# Minibinder mutations against an Aquabacterium DUF4142 protein

An arginine on a loop stood out in an otherwise helical, methionine-rich site on the target, a DUF4142 domain-containing protein from unclassified Aquabacterium. All structures and binding outcomes described here were predicted by a model, not measured.

Target sequence: MHALPGVLCALLLSLSHAPMACAQSQALPHPPTAASAASPPAVTLVHKLPQADADFLHDAIQQCLTNAQSSQLALETSRDTQVKNLAQQILTQHAKTRDQLVTLAMAKGVEVPTTPSLTQKARLMMLSMRDGGSFDKDYIRSWAIAANEAAVELFQKAAAEADDNDVRALAKEAVPAMQHAVELARSLQLSNAQSKADN

Starting minibinder, 89 residues: MKIELTPEELKALLKEMEKIFDMSKEDFDDLIDFLREHFADEFLKPPPGMSEEGKKIYAYVAFYDLYEKMPPDEFEEFLKKFKKKLKKK

Structure prediction before any mutation:
């Protein structure tokens, strides 16, 4: 038995509802608690995430996928080296975070989205319709800054409020890299605004 | 990378807009102009010669961004102004 925190902190104390164990009655030693009143072994056996935690995993995966796609567009479209460097860092960070989220979602029985939402896809399409400096400005403001700030808020909420320990820990771990990406994007935005003002 | 909405996806987006905001398809024709009158943000300016399908996607994204980013009271006031302008036409 792998004594990971999530396993020990869950009410899942050792034992499973596996069909092969259907003739077996050992589960109780320690999850404590039988089918009598409130429920329990079935709840333990299912080990469902609370809906809010499952919704976070779903939404976070879509957000990471969408932010990675916007950064891939920037790598393909922008001719500004600083914008490309920023986009590469964001792409790498969101791909890593997405892989961690997908692994956790699969372990928790949460369906993994493989595409952006329709709204996110429409926003990506609008970015893709721009070119040159208009693209760079929209990418920095709407994606590198605003979408990453939205991701920070989403992950900070889960880091504070998620019931599942693994969800909370993953959300907390991901926040610093997203905050750093926002700081880099704001610095680039200020540098571009300063250059324009000096003209 | 190519990012396009299928006709089915566009239909789904527009149906959602009608449901959430109580707007008809015809209302989207005026939405771009209304957004430009009330905001100076250059990213609310669609490219010239945009297709009718493109205008609807642009209006959807711009309007949904306002819905998500504005305080609810301010958005409600903005929506009332838009609907009032539509009735005067």
């Amino acid at each position: 038995m792998h004594a990971l925190p999530g396993v020990l902190c869950a009410l899942l104390l050792s034992l499973s509802h596996a069909p092969m164990a259907c003739a077996q009655s050992q589960a109780l030693p320690h999850p404590p608690t039988a089918a009598s009143a409130a429920s329990p072994p079935a709840v333990t056996l299912v080990h469902k995430l609370p809906q809010a935690d499952a919704d976070f995993l779903h939404d976070a995966i879509q957000q990471c996928l969408t932010n990675a796609q916007s950064s891939q567009l920037a790598l393909e479209t922008s001719r500004d080296t600083q914008v490309k460097n920023l986009a590469q860092q964001i792409l790498t960070q969101h791909a890593k975070t997405r892989d961690q989220l997908v692994t956790l979602a699969m372990a928790k029985g949460v369906e993994v989205p493989t595409t952006p939402s329709l709204t996110q896809k429409a926003r990506l399409m609008m970015l893709s319709m721009r070119d040159g400096g208009s693209f760079d400005k929209d990418y920095i403001r709407s994606w590198a800054i605003a979408a990453n700030e939205a991701a920070v808020e989403l992950f900070q909420k889960a880091a504070a409020e998620a019931d599942d320990n693994d969800v909370r820990a993953l959300a907390k771990e991901a926040v610093p890299a997203m905050q750093h990406a926002v700081e880099l994007a704001r610095s680039l935005q200020l540098s571009n605004a300063q250059s324009k003002a000096d003209n | 990378m190519k990012i396009e909405l299928t006709p089915e996806e566009l239909k789904a987006l527009l149906k959602e807009m009608e449901k959430i905001f109580d707007m008809s398809k015809e209302d989207f024709d005026d939405l771009i102009d209304f957004l430009r009158e009330h905001f100076a943000d250059e990213f609310l300016k669609p490219p010239p010669g945009m297709s009718e399908e493109g205008k609807k996607i642009y209006a959807y994204v711009a309007f949904y961004d306002l819905y998500e980013k504005m305080p609810p009271d301010e958005f409600e006031e903005f929506l009332k102004k838009f609907k009032k302008k539509l009735k005067k036409k």

Initially, the binder's third helix lay against target T119, A122, R123, M125 and M126, while the preceding loop reached target R130, K137, D138 and R141. Each candidate was made from the incumbent, the best design up to that point.

## 1. M50L, D65V, K69E

Binder loop residue M50 rested against target M129. In helix 3, D65 formed a salt bridge with target R123, and K69 had no stable partner. The calculation favored the three mutations, and this candidate became the incumbent.

In a shifted pose, L50 still met target M129, V65 nestled against target A122, R123 and M126, and E69 took over the salt bridge. Moving the acid along the helix may have freed position 65 for nonpolar packing, although no mutation was tested alone.

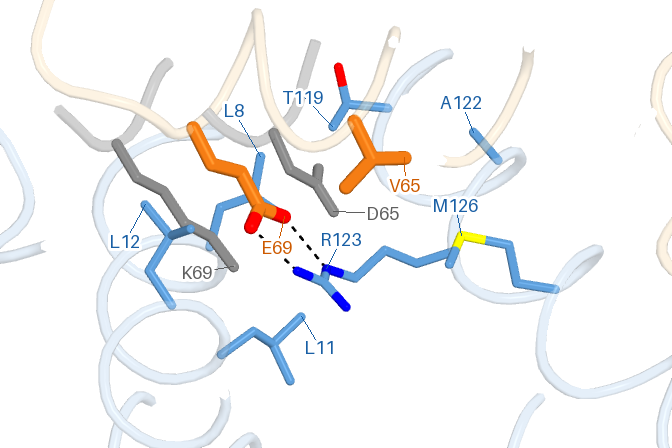
K69E and D65V near target T119, A122, R123 and M126, with the old binder overlaid on the new pose, old side chains gray, new ones orange and target residues blue. These views use one predicted model apiece and draw its polar contacts as dashes; some don't hold up in repeat predictions, and the text doesn't count them.

## 2. G54K

G54, in binder helix 3, only grazed target M129. Lysine here was predicted to strengthen binding and was carried forward.

The pose shifted, and K54 lay against the methionine. Its long aliphatic stem probably supplied a packing surface that glycine lacked.

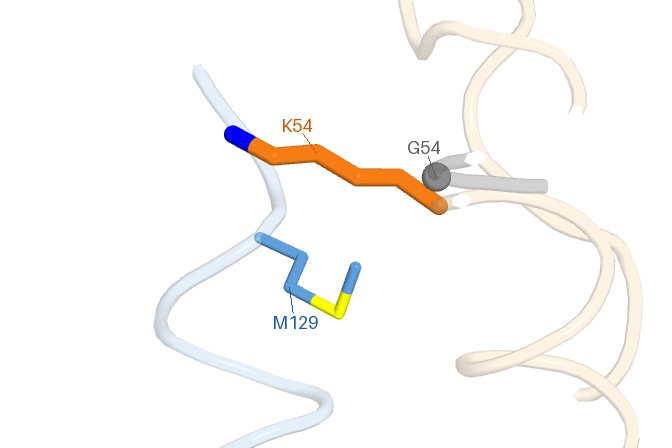
G54K beside target M129.

## 3. H38E, F43E, Y58W

H38, in binder helix 2, had no lasting contact. Loop residue F43 touched target R130, K137, D138 and R141, while Y58 in helix 3 covered target M126 and M129 and hydrogen-bonded to R130. The modelled interface deteriorated sharply, and the incumbent stayed.

E43 hydrogen-bonded to target S142 but sat near the like charge of D138. W58 kept both methionine contacts without the hydrogen bond. Either change could have contributed.

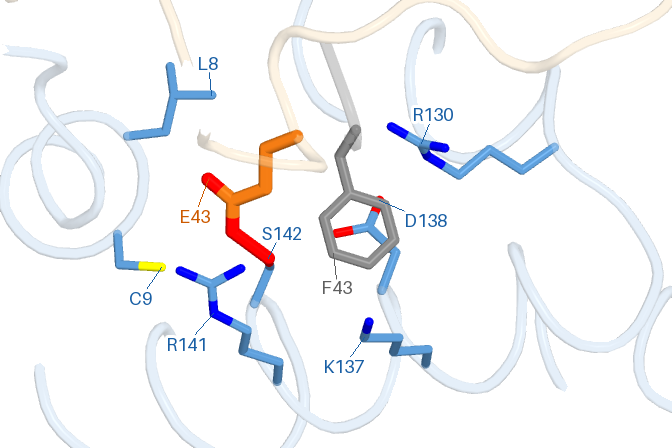
F43E among target R130, K137, D138, R141 and S142.

## 4. Y58W

This candidate changed only binder Y58, the partner of target M126, M129 and R130. The predicted effect was strongly negative, so tyrosine was retained.

W58 still met both methionines, but the bond to R130 vanished, the pose moved, and binder K54 left target M129. The larger ring apparently could not replace tyrosine's combination of fit and hydrogen bonding.

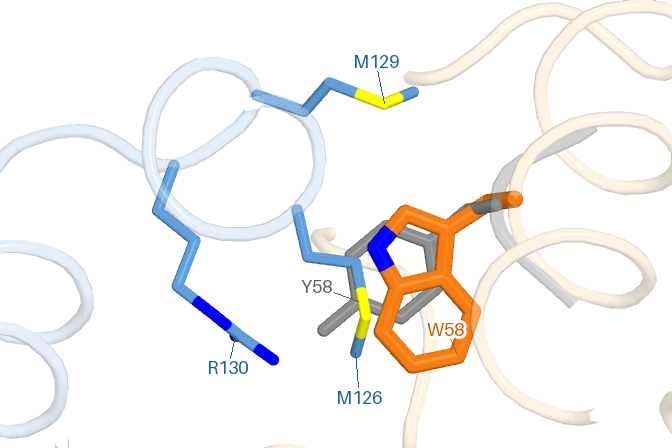
Y58W with target M126, M129 and R130.

## 5. F39A, F43H, E69F

In the binder loop, F39 had no stable partner, and F43 touched target R130, K137, D138 and R141. Binder E69 contacted target T119 and paired with R123. The calculation disfavored this candidate, which was dropped.

H43 kept only the D138 contact and a backbone hydrogen bond to R130. F69 leaned on R123 without a salt bridge. Reduced loop packing and the lost charge pair were both plausible causes.

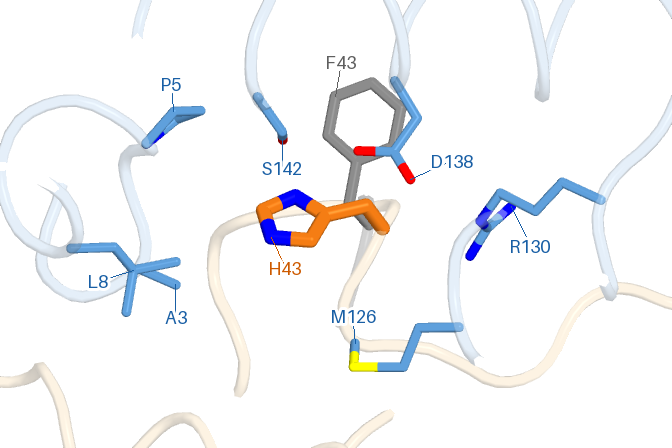
F43H near target M126, R130, D138 and S142.

## 6. L5A, F43Y, Y58I

L5, near the binder's N-terminus, lay against target K121 and M125. Binder F43 and Y58 both engaged target R130, with Y58 also covering M126 and M129. The mutations were predicted to weaken binding greatly and were discarded.

The model could not place this binder reliably, so no contacts explained the result. Removing Y58 was one suspect, given candidate 4.

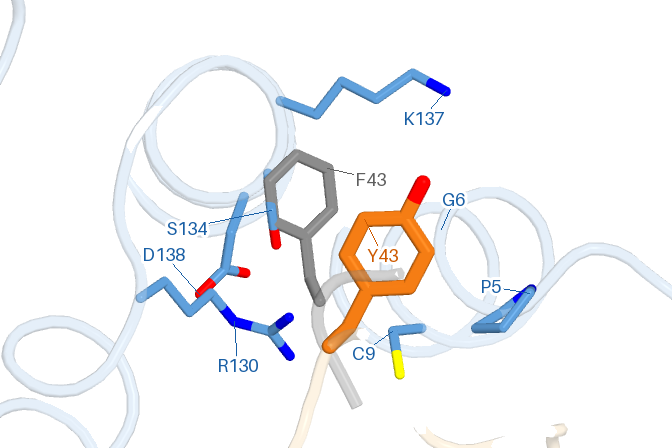
F43Y near target R130, S134, K137 and D138.

## 7. I3S, E42Q, L44A

Among these binder loop residues, I3 touched target L73 and L124, and L44 had no persistent contact. E42 made a backbone hydrogen bond to target R130 and a salt bridge with K137. The modelled interface deteriorated, leaving the incumbent in place.

S3 moved to target Q69 and P116, while Q42 and A44 merely brushed R130. Binder F43 also lost its backbone bond to R130, suggesting that the loop had become less well seated.

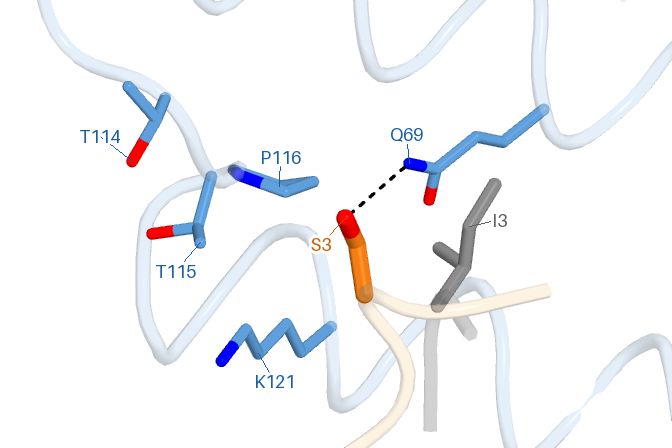
I3S near target Q69, P116 and K121, with the old binder overlaid on the new pose.

## 8. F39Y, Y58H, E69Q

Binder F39 lacked a regular partner, Y58 engaged target M126, M129 and R130, and E69 paired with target R123. The predicted effect was negative, and none of the mutations was kept.

Y39 found no partner either. H58 retained the methionine contacts without the hydrogen bond, and binder Q69 scarcely reached R123. Losing polar links to both arginines probably mattered.

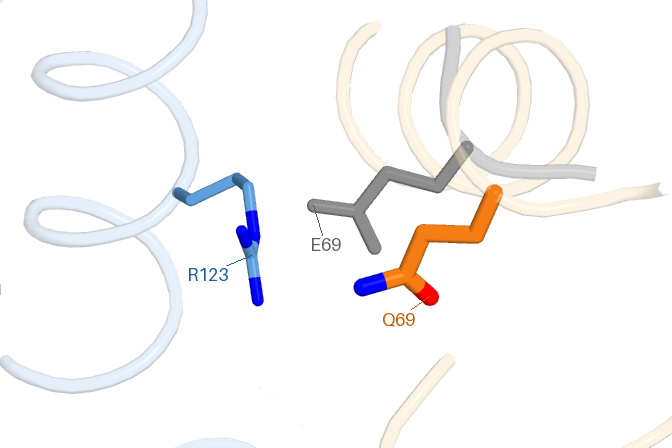
E69Q beside target R123, with the old binder overlaid on the new pose.

## 9. L44G

Binder loop residue L44 had no sustained contact with the target. Glycine was disfavored by the calculation and was not adopted.

G44 only skimmed target R130 in a shifted pose. The contacts explained little, though glycine may have made the loop too flexible.

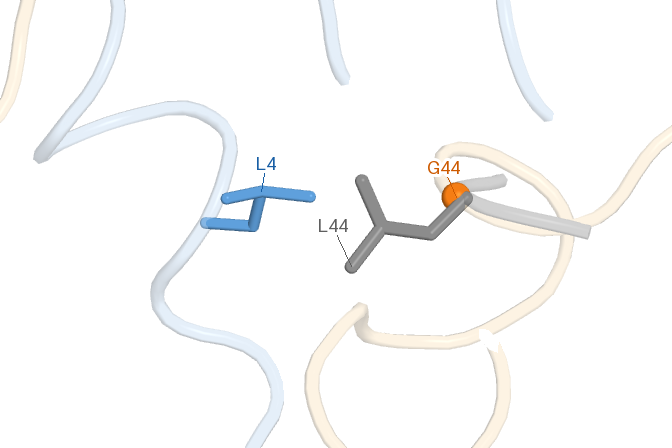
L44G with target L4.

## 10. F39I, Y58Q, E74N

Neither binder F39 nor E74, in helix 4, engaged the target consistently, whereas Y58 met target M126, M129 and R130. The calculation strongly disfavored the combination, and the incumbent remained.

I39 and N74 stayed unengaged. Q58 held only target M129, which binder L50 no longer reached. Loss of the tyrosine's ring and hydrogen bond seemed the likeliest cause.

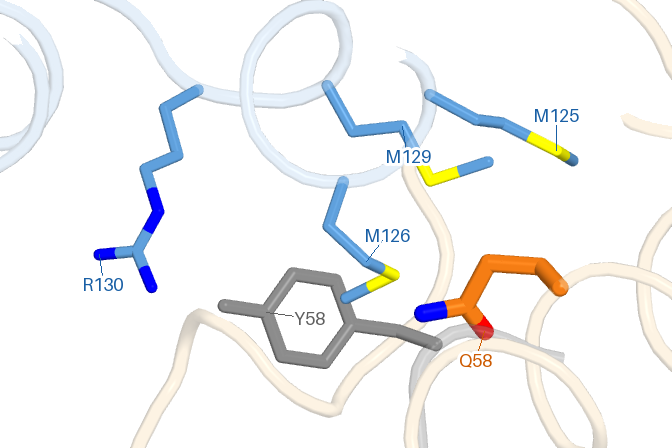
Y58Q with target M125, M126, M129 and R130.

## 11. F39V, F43E, L44Y

In the binder loop, F39 and L44 had no stable partners, while F43 lay against target R130, K137, D138 and R141. The modelled interface improved, making this candidate the incumbent.

V39 remained unengaged, but Y44 reached target M126. E43 kept the backbone bond to target R130 and added a salt bridge with R141 and a hydrogen bond to S142, despite the nearby acid D138. These gains may have outweighed the repulsion. F43E had also appeared in candidate 3, but alongside Y58W, so its own contribution remained uncertain.

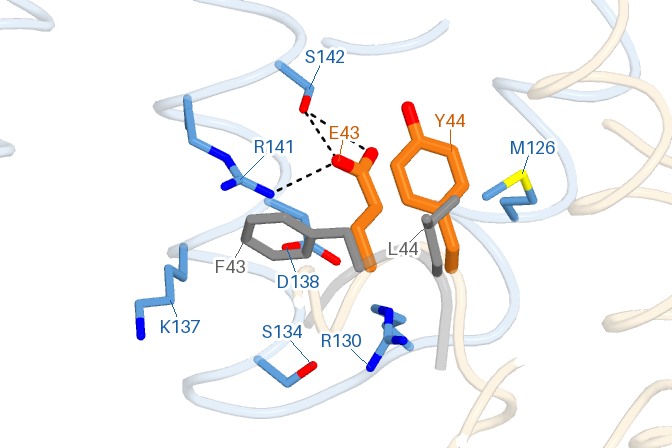
F43E and L44Y among target M126, R130, D138, R141 and S142.

## 12. K88E

K88, in binder helix 4, had no lasting target contact. Reversing its charge left predicted binding essentially unchanged, and the incumbent was kept.

E88 had no partner either. Binder E43 lost its bonds to target R130 and R141, hinting that these were dispensable.

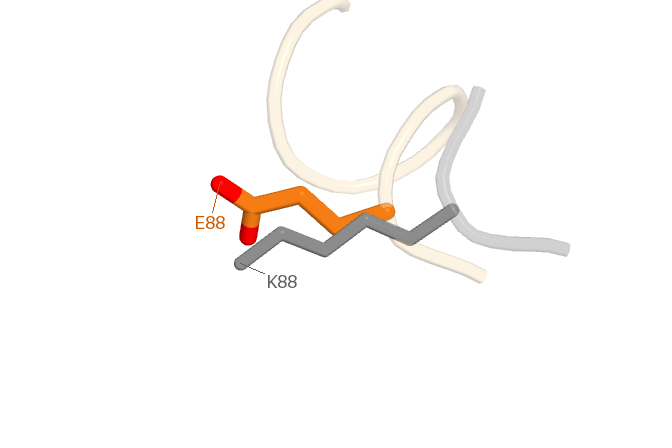
K88E, with no target residue close enough to be drawn.

## 13. E43Q

Binder E43 bonded to target R130, R141 and S142 and sat against D138. The calculation was about indifferent to glutamine, so glutamate stayed.

In a shifted pose, Q43 retained only the S142 hydrogen bond. Relief from repulsion by D138 may have offset the lost salt bridge.

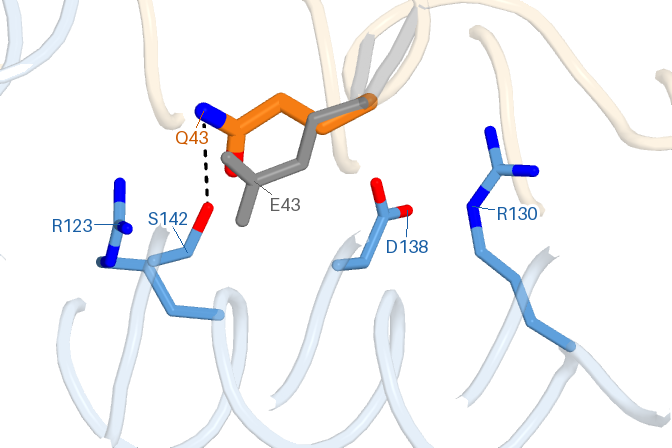
E43Q near target R123, R130, D138 and S142, with the old binder overlaid on the new pose.

## 14. L13A, E43R, Y58E

L13, in binder helix 1, grazed target L118. Binder E43 bonded to target R130, R141 and S142, and Y58 engaged target M126, M129 and R130. Predicted binding weakened markedly, and the candidate was set aside.

A13 still grazed L118, R43 approached the positive target R123, and E58 kept only M129. Charge repulsion and removal of the tyrosine could both have contributed.

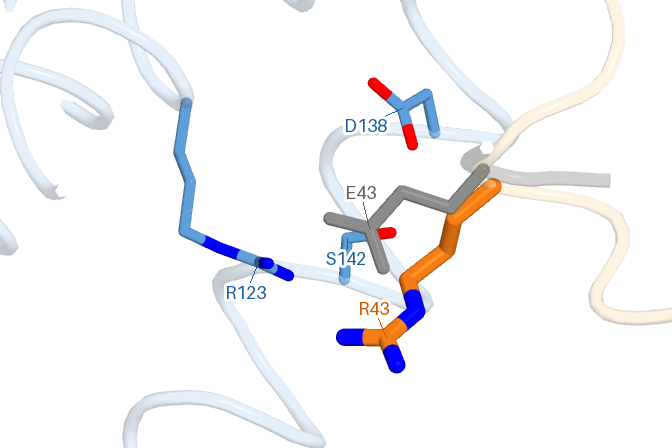
E43R near target R123, D138 and S142, with the old binder overlaid on the new pose.

## 15. M1F, E9S, Y58L

Binder M1 lightly contacted target L73 and E76, E9 in helix 1 paired with target K121, and Y58 met target M126, M129 and R130. The predicted effect was large and negative, so the incumbent stood.

No dependable pose emerged to explain it. Leucine could not have supplied tyrosine's side-chain hydrogen bond, but the other mutations may also have mattered.

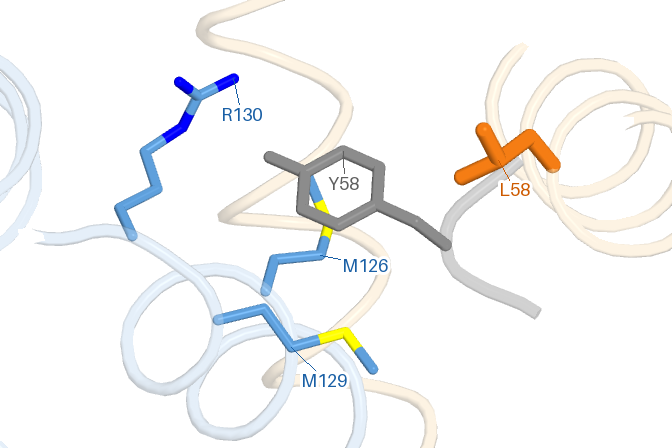
Y58L near target M126, M129 and R130, with the variant overlaid on the earlier design's pose.

## The resulting design

Candidate 11 was the best overall, carrying F39V, F43E, L44Y, M50L, G54K, D65V and K69E. The calculation strongly favored it over the start, and its interface was predicted with confidence.

Final sequence: MKIELTPEELKALLKEMEKIFDMSKEDFDDLIDFLREHVADEEYKPPPGLSEEKKKIYAYVAFYVLYEEMPPDEFEEFLKKFKKKLKKK

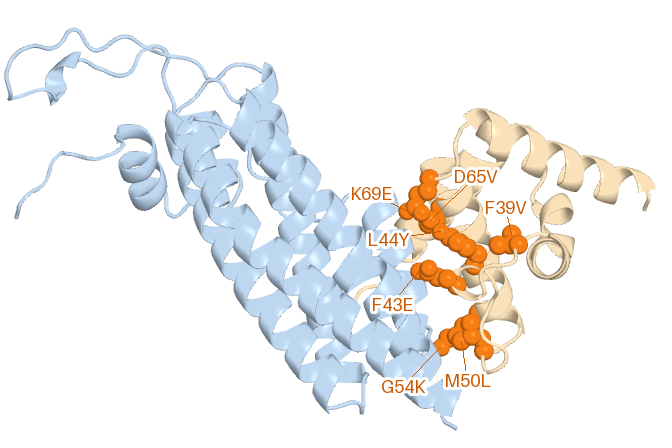
The whole final complex, with the target pale blue, the binder pale orange and side chains differing from the start as orange spheres.

## What the predictions favored

The clearest preference was for tyrosine at binder position 58, covering target M126 and M129 while hydrogen-bonding to R130. Every candidate replacing it was disfavored, although only tryptophan was tested alone.

Around it, the predictions favored nonpolar surface: binder L50 and the stem of K54 on target M129, and binder Y44, V61, A62 and V65 on target M126. Of the adopted mutations, only G54K was isolated. Binder I3 and L5 covered target L124 and M125, while binder acids E9, D41 and E69 paired with target K121, R141 and R123, respectively. Position 43 accepted glutamate or glutamine, each bonding to target S142.

The predictions argued against replacing binder Y58 or putting glycine at position 44. More tentatively, since these came in combinations, they disfavored serine at 3, arginine at 43 and removal of the acid at 42 or 69.